# Designing a minibinder for a GNAT acetyltransferase domain

A methionine at the very start of the target chain marks one end of the site, leading into a strand rich in aromatic and polar side chains. The target is an acetyltransferase (GNAT) domain-containing protein from Cytophagales, possibly just one domain of it, and the binder has 67 residues.

Target sequence: MYKYQHIQTENIDLVKDFLLELGSGAESFRYFDKRPVETVLKHVLAVVLTDETNKPIAYGHLDREGENLWLGIAVAEKAQGLGLGKKVMEYLIKYAQNKKEKSIALTVDKNNLRAIKLYEHYNFVRVLEKETHYQYQYQVP

Starting binder: MEVEIKVEAKLTPEERRQLEQVVASYLAQLRRGVTSIEVVVELTNGAFFELTLRKKGGVARVRIRRA

Modelled complex:
């Protein structure tokens, strides 16, 4: 059983609790290095995925910034290998489709081969290359 | 606190059992002062249910629907 908890002011601490579980994932997911967790309250969506025991195991968001809707996904270190990245990706894509969004963008480090494979599996297309990272775009059906 | 639950789907016995457990957990949060909860639950059979719980004027209103 999984619970996709939509983040609001009253449960913002779930984001802090997830970040405590992130572990080595913090090397590739750096969104909160210079942003307070309260930043997500302005997002189109922020969710924390919790297990049956209410442990935070994954995170996802859709962040409108400029002309793009930016996707972020992270999985807690101890919850790796359970397909949770795919679950969060599918949830975010369905949410964007239901909200009539046209496209989703993301950035990914060039050396993050596992995340690149995930994004390309879900039909994200590489649209820009920078020195250390790529930008991908997904057209929402 | 008074509780009103509206279930907008036909539930199997197992789906009902799992959702009752989840609802009970969230009702405890409303008793502690939380007033609004939005969550989507993926059950062990892979079914998705949208849950909204709102507390106003001493009444907790729970809506459950298949997503």
């Amino acid at each position: 059983m999984y619970k996709y908890q939509h983040i609001q002011t009253e449960n913002i601490d779930l984001v802090k609790d997830f970040l405590l579980e992130l572990g080595s994932g913090a090397e590739s997911f750096r969104y909160f290095d210079k942003r307070p967790v309260e930043t997500v309250l302005k997002h189109v969506l922020a969710v924390v995925l919790t297990d049956e025991t209410n442990k935070p195991i994954a995170y996802g968001h859709l962040d409108r910034e400029g002309e793009n809707l930016w996707l972020g996904i992270a999985v807690a270190e101890k919850a790796q290998g359970l397909g949770l990245g795919k679950k969060v990706m599918e949830y975010l894509i369905k949410y964007a489709q239901n909200k009539k969004e046209k496209s989703i963008a993301l950035t990914v480090d060039k050396n993050n081969l596992r995340a690149i494979k995930l994004y390309e599996h879900y039909n994200f297309v590489r649209v820009l290359e920078k020195e250390t990272h790529y930008q991908y775009q997904y057209q929402v059906p | 606190m008074e509780v009103e639950i509206k279930v907008e789907a036909k539930l199997t016995p197992e789906e009902r059992r799992q959702l009752e457990q989840v609802v009970a957990s969230y009702l405890a949060q409303l008793r502690r002062g939380v007033t609004s909860i939005e969550v989507v639950v993926e059950l062990t059979n892979g079914a998705f249910f949208e849950l909204t719980l709102r507390k106003k004027g001493g009444v907790a209103r729970v809506r459950i629907r298949r997503a």

Every structure and verdict here comes from computation, with no affinity ever measured.

In the starting model, the binder's second strand pairs with the target's: binder E38, V40 and E42 make backbone hydrogen bonds with target H6, Y4 and Y2, respectively. The binder's first helix lies against target M1, K3 and Q5. Each variant is made from, and compared with, the current lead, initially the starting binder. Substitutions always refer to the binder.

1. What does E38N do in the second strand? Prediction: the ranking is essentially unchanged. Like glutamate, asparagine pairs with the backbone of target H6 and rests against that residue, so the negative charge seems dispensable.

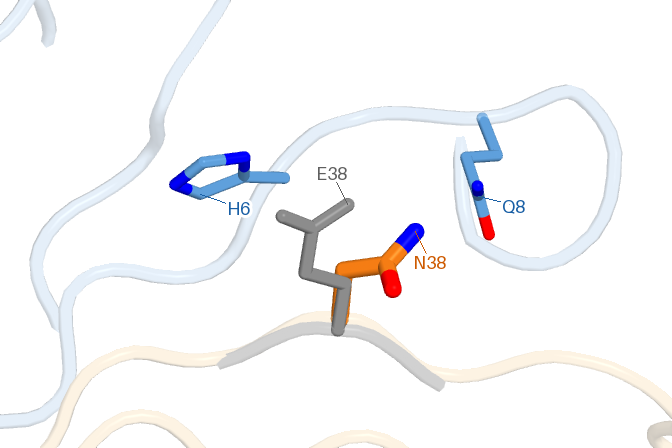
E38N near target H6 and Q8, with the old side chain gray, the new one orange and target residues blue. Only one of the repeated predictions is pictured each time, with dashes for its possible hydrogen bonds; a bond that most other predictions lack is treated as absent in the text.

2. How about A67G, at the binder's tail? Prediction: neither gain nor loss. Alanine only grazes target K94, whereas glycine makes a backbone hydrogen bond to it. A bond from a presumably mobile chain end may be worth little.

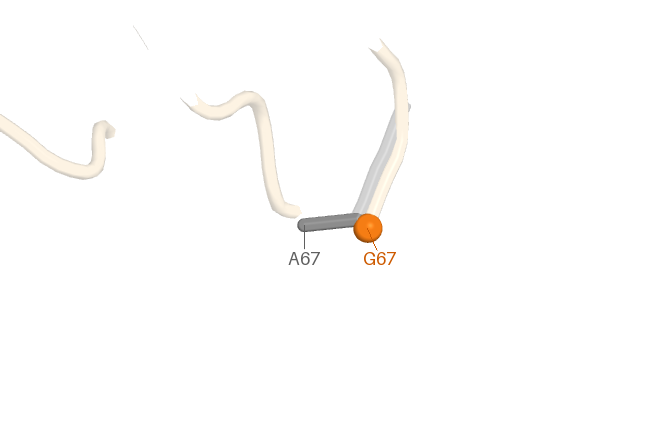
A67G, with no target residue near enough to be drawn.

3. What happens when E42D shortens an acid in the second strand? Prediction: it is expected to hurt. Aspartate keeps the backbone pairing and packing with target Y2 and the salt bridge to target K87, but loses the hydrogen bond to target Y4. Binder Q18 also leaves target M1. Glutamate's extra carbon probably lets it reach both K87 and Y4.

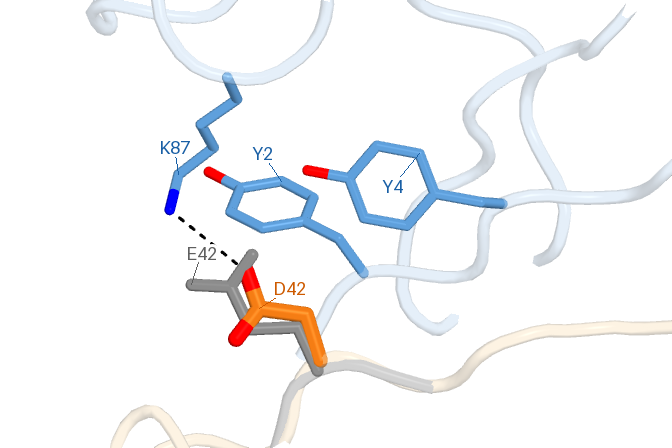
E42D beside target Y2, Y4 and K87.

4. How does the same strand respond to V41W+E42K? Prediction: a large loss. The binder can no longer be placed reliably on the target. Tryptophan may crowd the space where valine meets target M1 and K3, and lysine may repel target K87, but their effects cannot be separated.

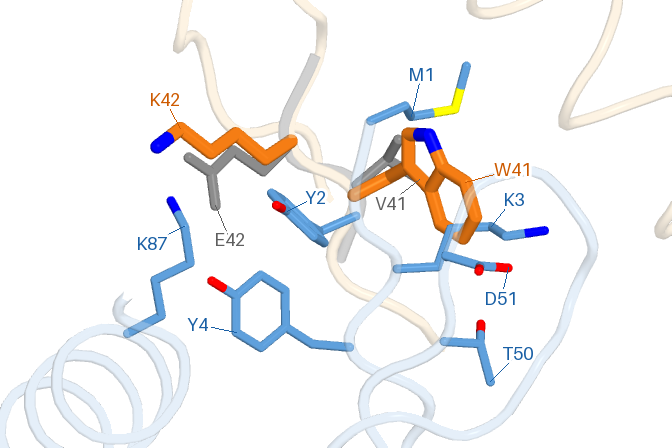
V41W+E42K overlaid on the earlier design's pose, with target M1, Y2, K3, Y4 and K87 among the residues drawn.

5. What about S36N, near the start of that strand? Prediction: it outperforms the current lead in silico and takes its place. Asparagine retains serine's backbone hydrogen bond to target E10 and adds a hydrogen bond to target Q8. The longer amide plausibly reaches a partner that serine cannot.

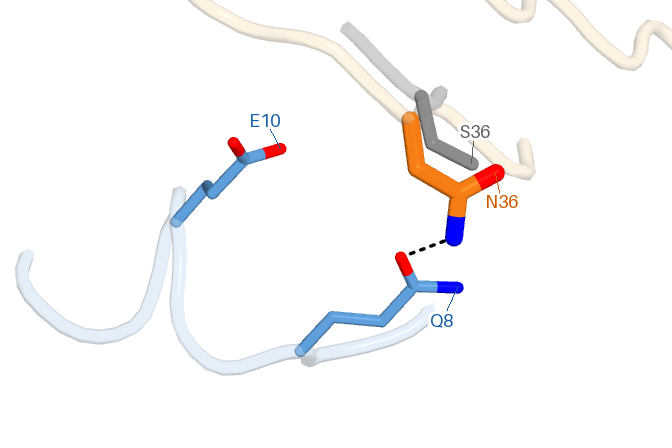
S36N with target Q8 and E10.

6. Does V34T, in the preceding loop, matter? Prediction: the variant ranks about level. Threonine, like valine, only brushes target E10. Binder E38 picks up a hydrogen bond to target Q8 without evident benefit, and the current lead stands.

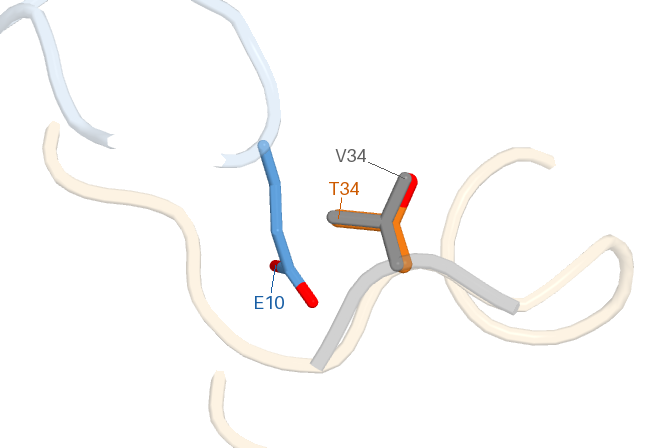
V34T near target E10.

7. Where does Y26H+E42S leave the helix and strand? Prediction: it is far inferior by the score. Histidine trades tyrosine's packing on target K3 and Q5, and its bond to Q5, for a hydrogen bond to K3. Serine keeps only the backbone pairing with target Y2, giving up the side-chain contacts with Y2, Y4 and K87. Either change could be costly.

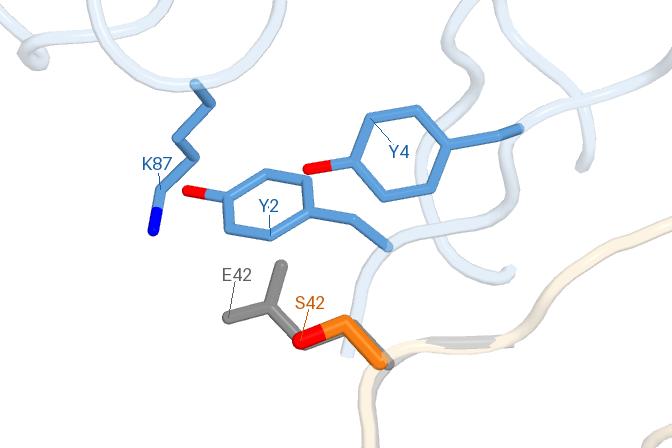
E42S with target Y2, Y4 and K87.

8. What comes of N36H+V40I, both in the second strand? Prediction: the pair ranks much worse. Histidine holds neither target Q8 nor E10, while isoleucine still pairs with target Y4 but no longer packs against target Y91. Binder Q18, Y26 and T35 lose contacts too. The larger side chains may shift the whole fit, though neither can be singled out.

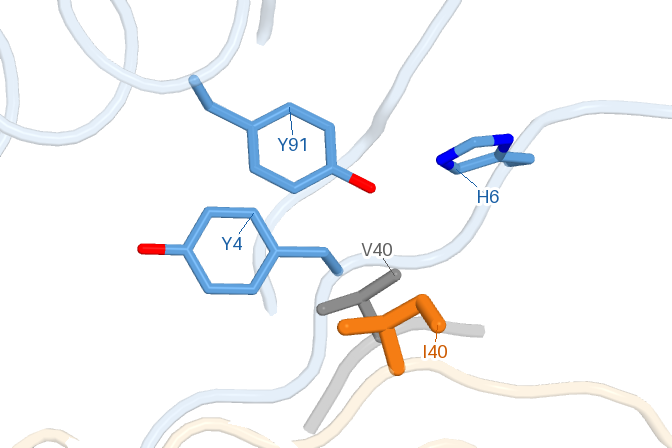
V40I among target Y4, H6 and Y91.

9. And N36W on its own? Prediction: it underperforms in silico. The backbone bond to target E10 survives, but the hydrogen bond to target Q8 gives way to simple packing. This polar corner seems to prefer a compact amide to a broad ring.

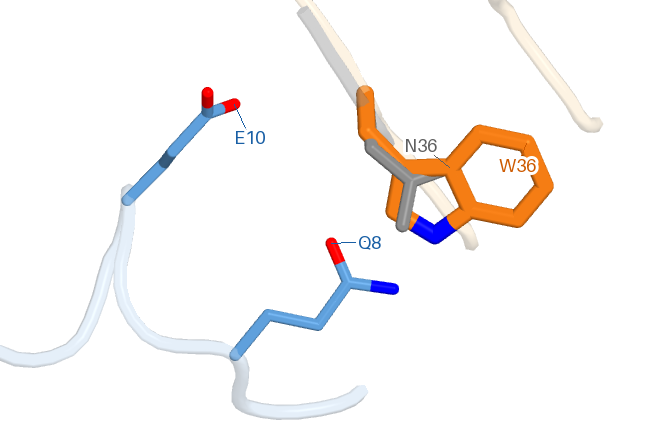
W36 from N36W, with target Q8 and E10.

10. How does E42D fare with N36 in place? Prediction: it is inferior by the score. Again the salt bridge to target K87 remains and the bond to target Y4 goes. Binder L43 takes up packing on target M1 as binder Q18 lets go. The repeat suggests that length matters here as well as charge.

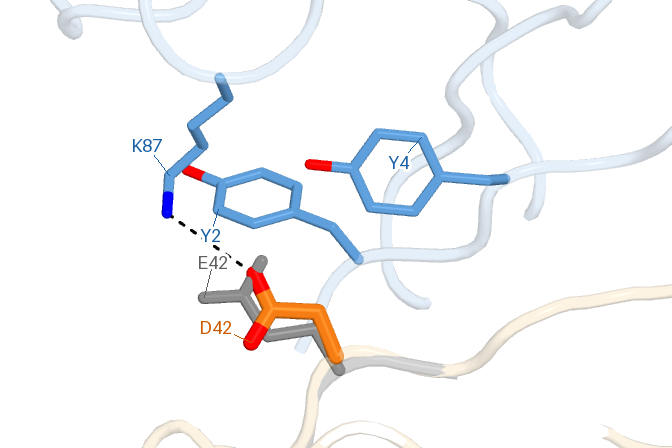
E42D with target Y2, Y4 and K87.

11. What is the effect of N36Q+F48N? Prediction: a loss. Glutamine leans on target Q8 without hydrogen bonding to it, and asparagine in the third strand abandons phenylalanine's packing on target Y4. Binder V40 now packs on Y4, but binder E42 loses its bond there and binder Y26 its packing on target Q5. Either substitution may be responsible.

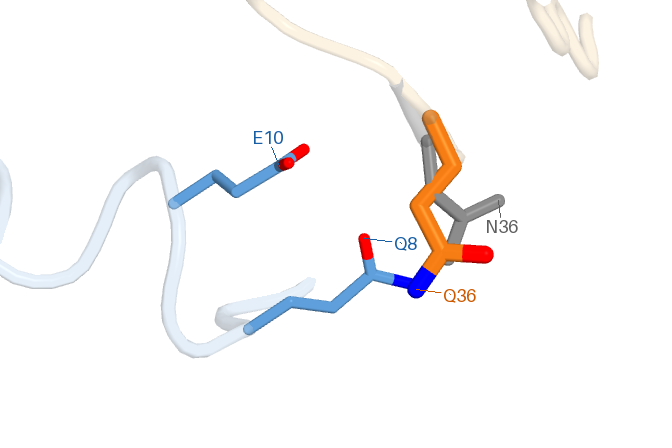
N36Q next to target Q8 and E10.

12. What does S25Y bring to the first helix? Prediction: a gain, making this the current lead. Serine scarcely reaches target N54, whereas tyrosine packs against it. The ring probably covers loop surface that was left bare, and the gain comes even though binder Q18 parts from target M1.

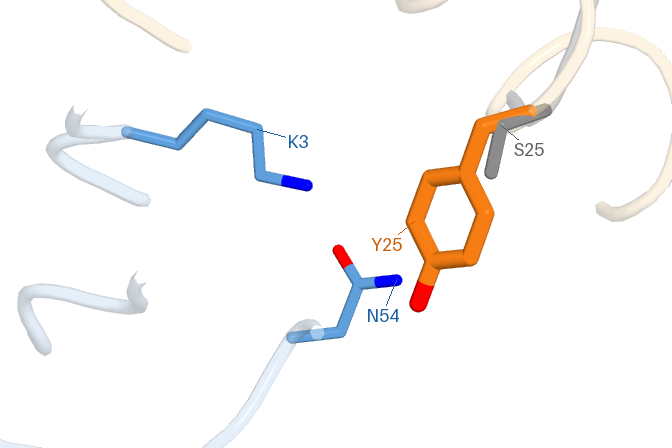
S25Y with target K3 and N54.

13. How does Y25R+E38Y compare? Prediction: it is expected to hurt badly. Arginine gives up the packing on target N54 and puts a positive charge near target K3. Tyrosine at 38 lies against target H6, but the backbone pairing there is lost. Repulsion and a loosened strand could both contribute, despite binder Q18 returning to target M1.

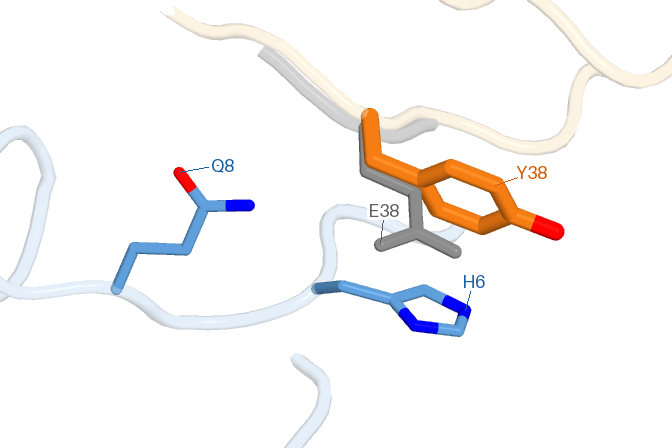
E38Y beside target H6 and Q8.

14. What of Y26F+E38H, at those same two structural elements? Prediction: the variant is superior by the score and becomes the current lead. Phenylalanine loses the hydrogen bond to target Q5 but still packs on target K3 and Q5. Histidine keeps the pairing and packing with target H6 and adds a hydrogen bond to it, while binder V22 gains contact with K3. The hydroxyl appears expendable, but the credit belongs to the pair.

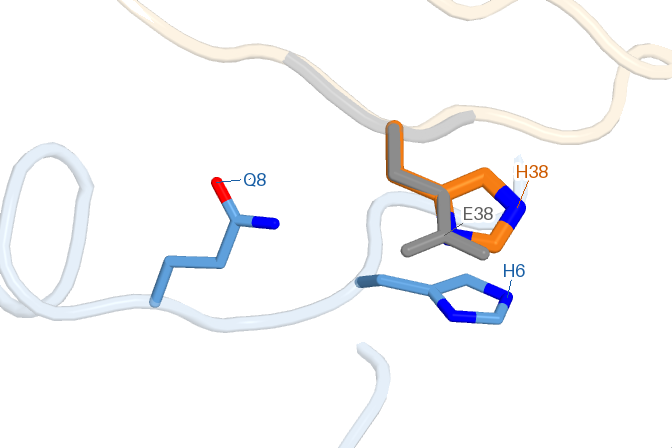
E38H beside target H6 and Q8.

15. What follows from F26S+E42D? Prediction: a steep loss. Serine makes no lasting contact where the ring covered target K3 and Q5, and aspartate again misses the bond to target Y4. E42D alone cost less in earlier leads, which suggests that removing the ring adds to the damage.

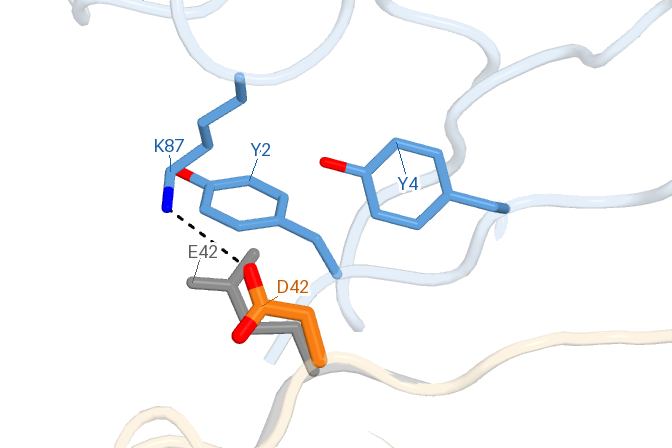
E42D near target Y2, Y4 and K87.

16. Does T44H, in the loop after the second strand, make a difference? Prediction: no appreciable change. Threonine packs on target M1. Histidine does too, also bonding to its backbone and both touching and hydrogen bonding to target E52. These added contacts leave the flat outcome unexplained.

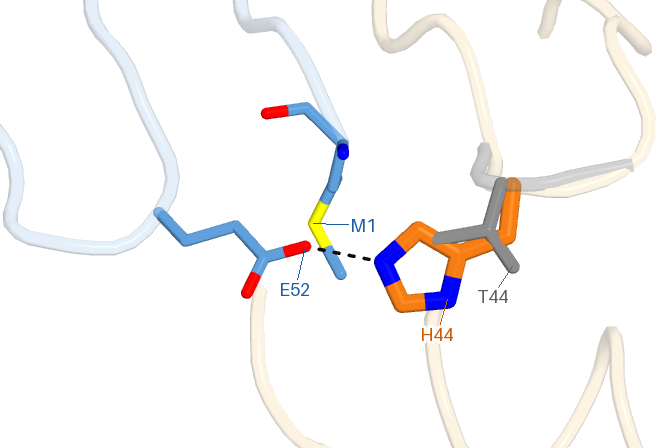
T44H with target M1 and E52.

17. How do two histidines, Y25H+T35H, perform? Prediction: about on a par with the current lead, which stays. H25 packs on target N54, as tyrosine does, and adds a hydrogen bond. H35 reproduces threonine's backbone and side-chain bonds to target E10. Both seem to fill the existing roles.

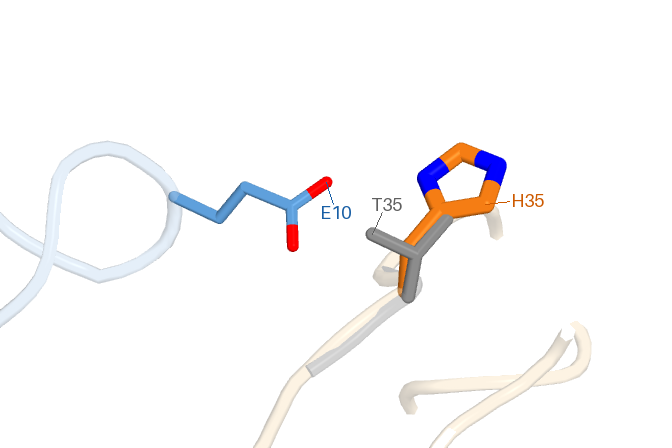
T35H near target E10.

18. What does Q21E+L43A change? Prediction: the ranking holds roughly steady. In the helix, glutamine only skims target M1 and E52, and glutamate only M1. In the strand, alanine drops leucine's faint contact with M1. Binder Q18 regains M1 as binder V41 loses target K3. Both substituted positions look peripheral.

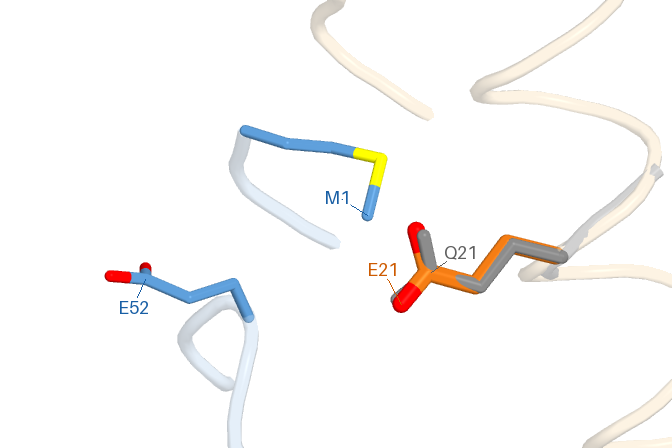
Q21E with target M1 and E52.

The best design overall is variant 14, carrying S25Y+Y26F+S36N+E38H. It ranks far better than the start, and its interface is predicted with confidence. In its model, binder N36 keeps the backbone bond to target E10, although the bond to target Q8 is no longer evident.

Final binder: MEVEIKVEAKLTPEERRQLEQVVAYFLAQLRRGVTNIHVVVELTNGAFFELTLRKKGGVARVRIRRA

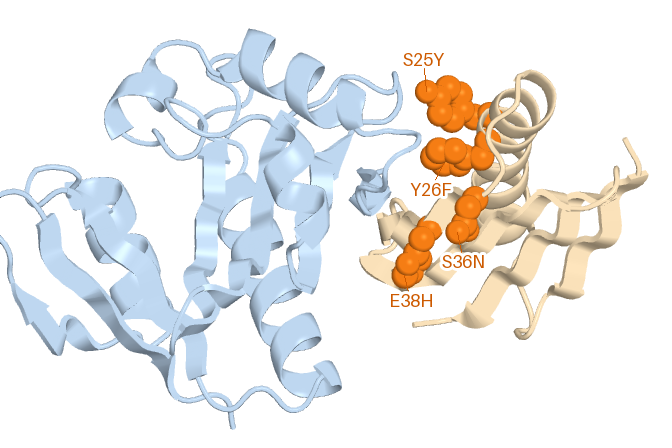
The final complex, with the target pale blue, the binder pale orange and side chains that differ from the start as orange spheres.

What, then, does this target want? The predictions favor a binder strand paired through positions 38, 40 and 42 with target H6, Y4 and Y2. Position 42 does best as glutamate, long enough to reach both target Y4 and K87. Valines at 39 to 41 supply compact packing on target M1, K3, Q5 and Y91, and F48 covers target Y4. Histidine suits 38, at least alongside F26. Asparagine is preferred at 36, with a hydrogen-bonding side chain at 35 for target E10. On the helix, the predictions favor aromatic rings at 25, against target N54, and at 26, over target K3 and Q5.

They disfavor shortening E42 or putting tryptophan at 36. Evidence from paired substitutions also cautions against enlarging V40 or V41, removing the ring at 26 or 48, and placing positive charge near target K3 or K87. Extra hydrogen bonds at positions 44 and 67 bring no predicted benefit.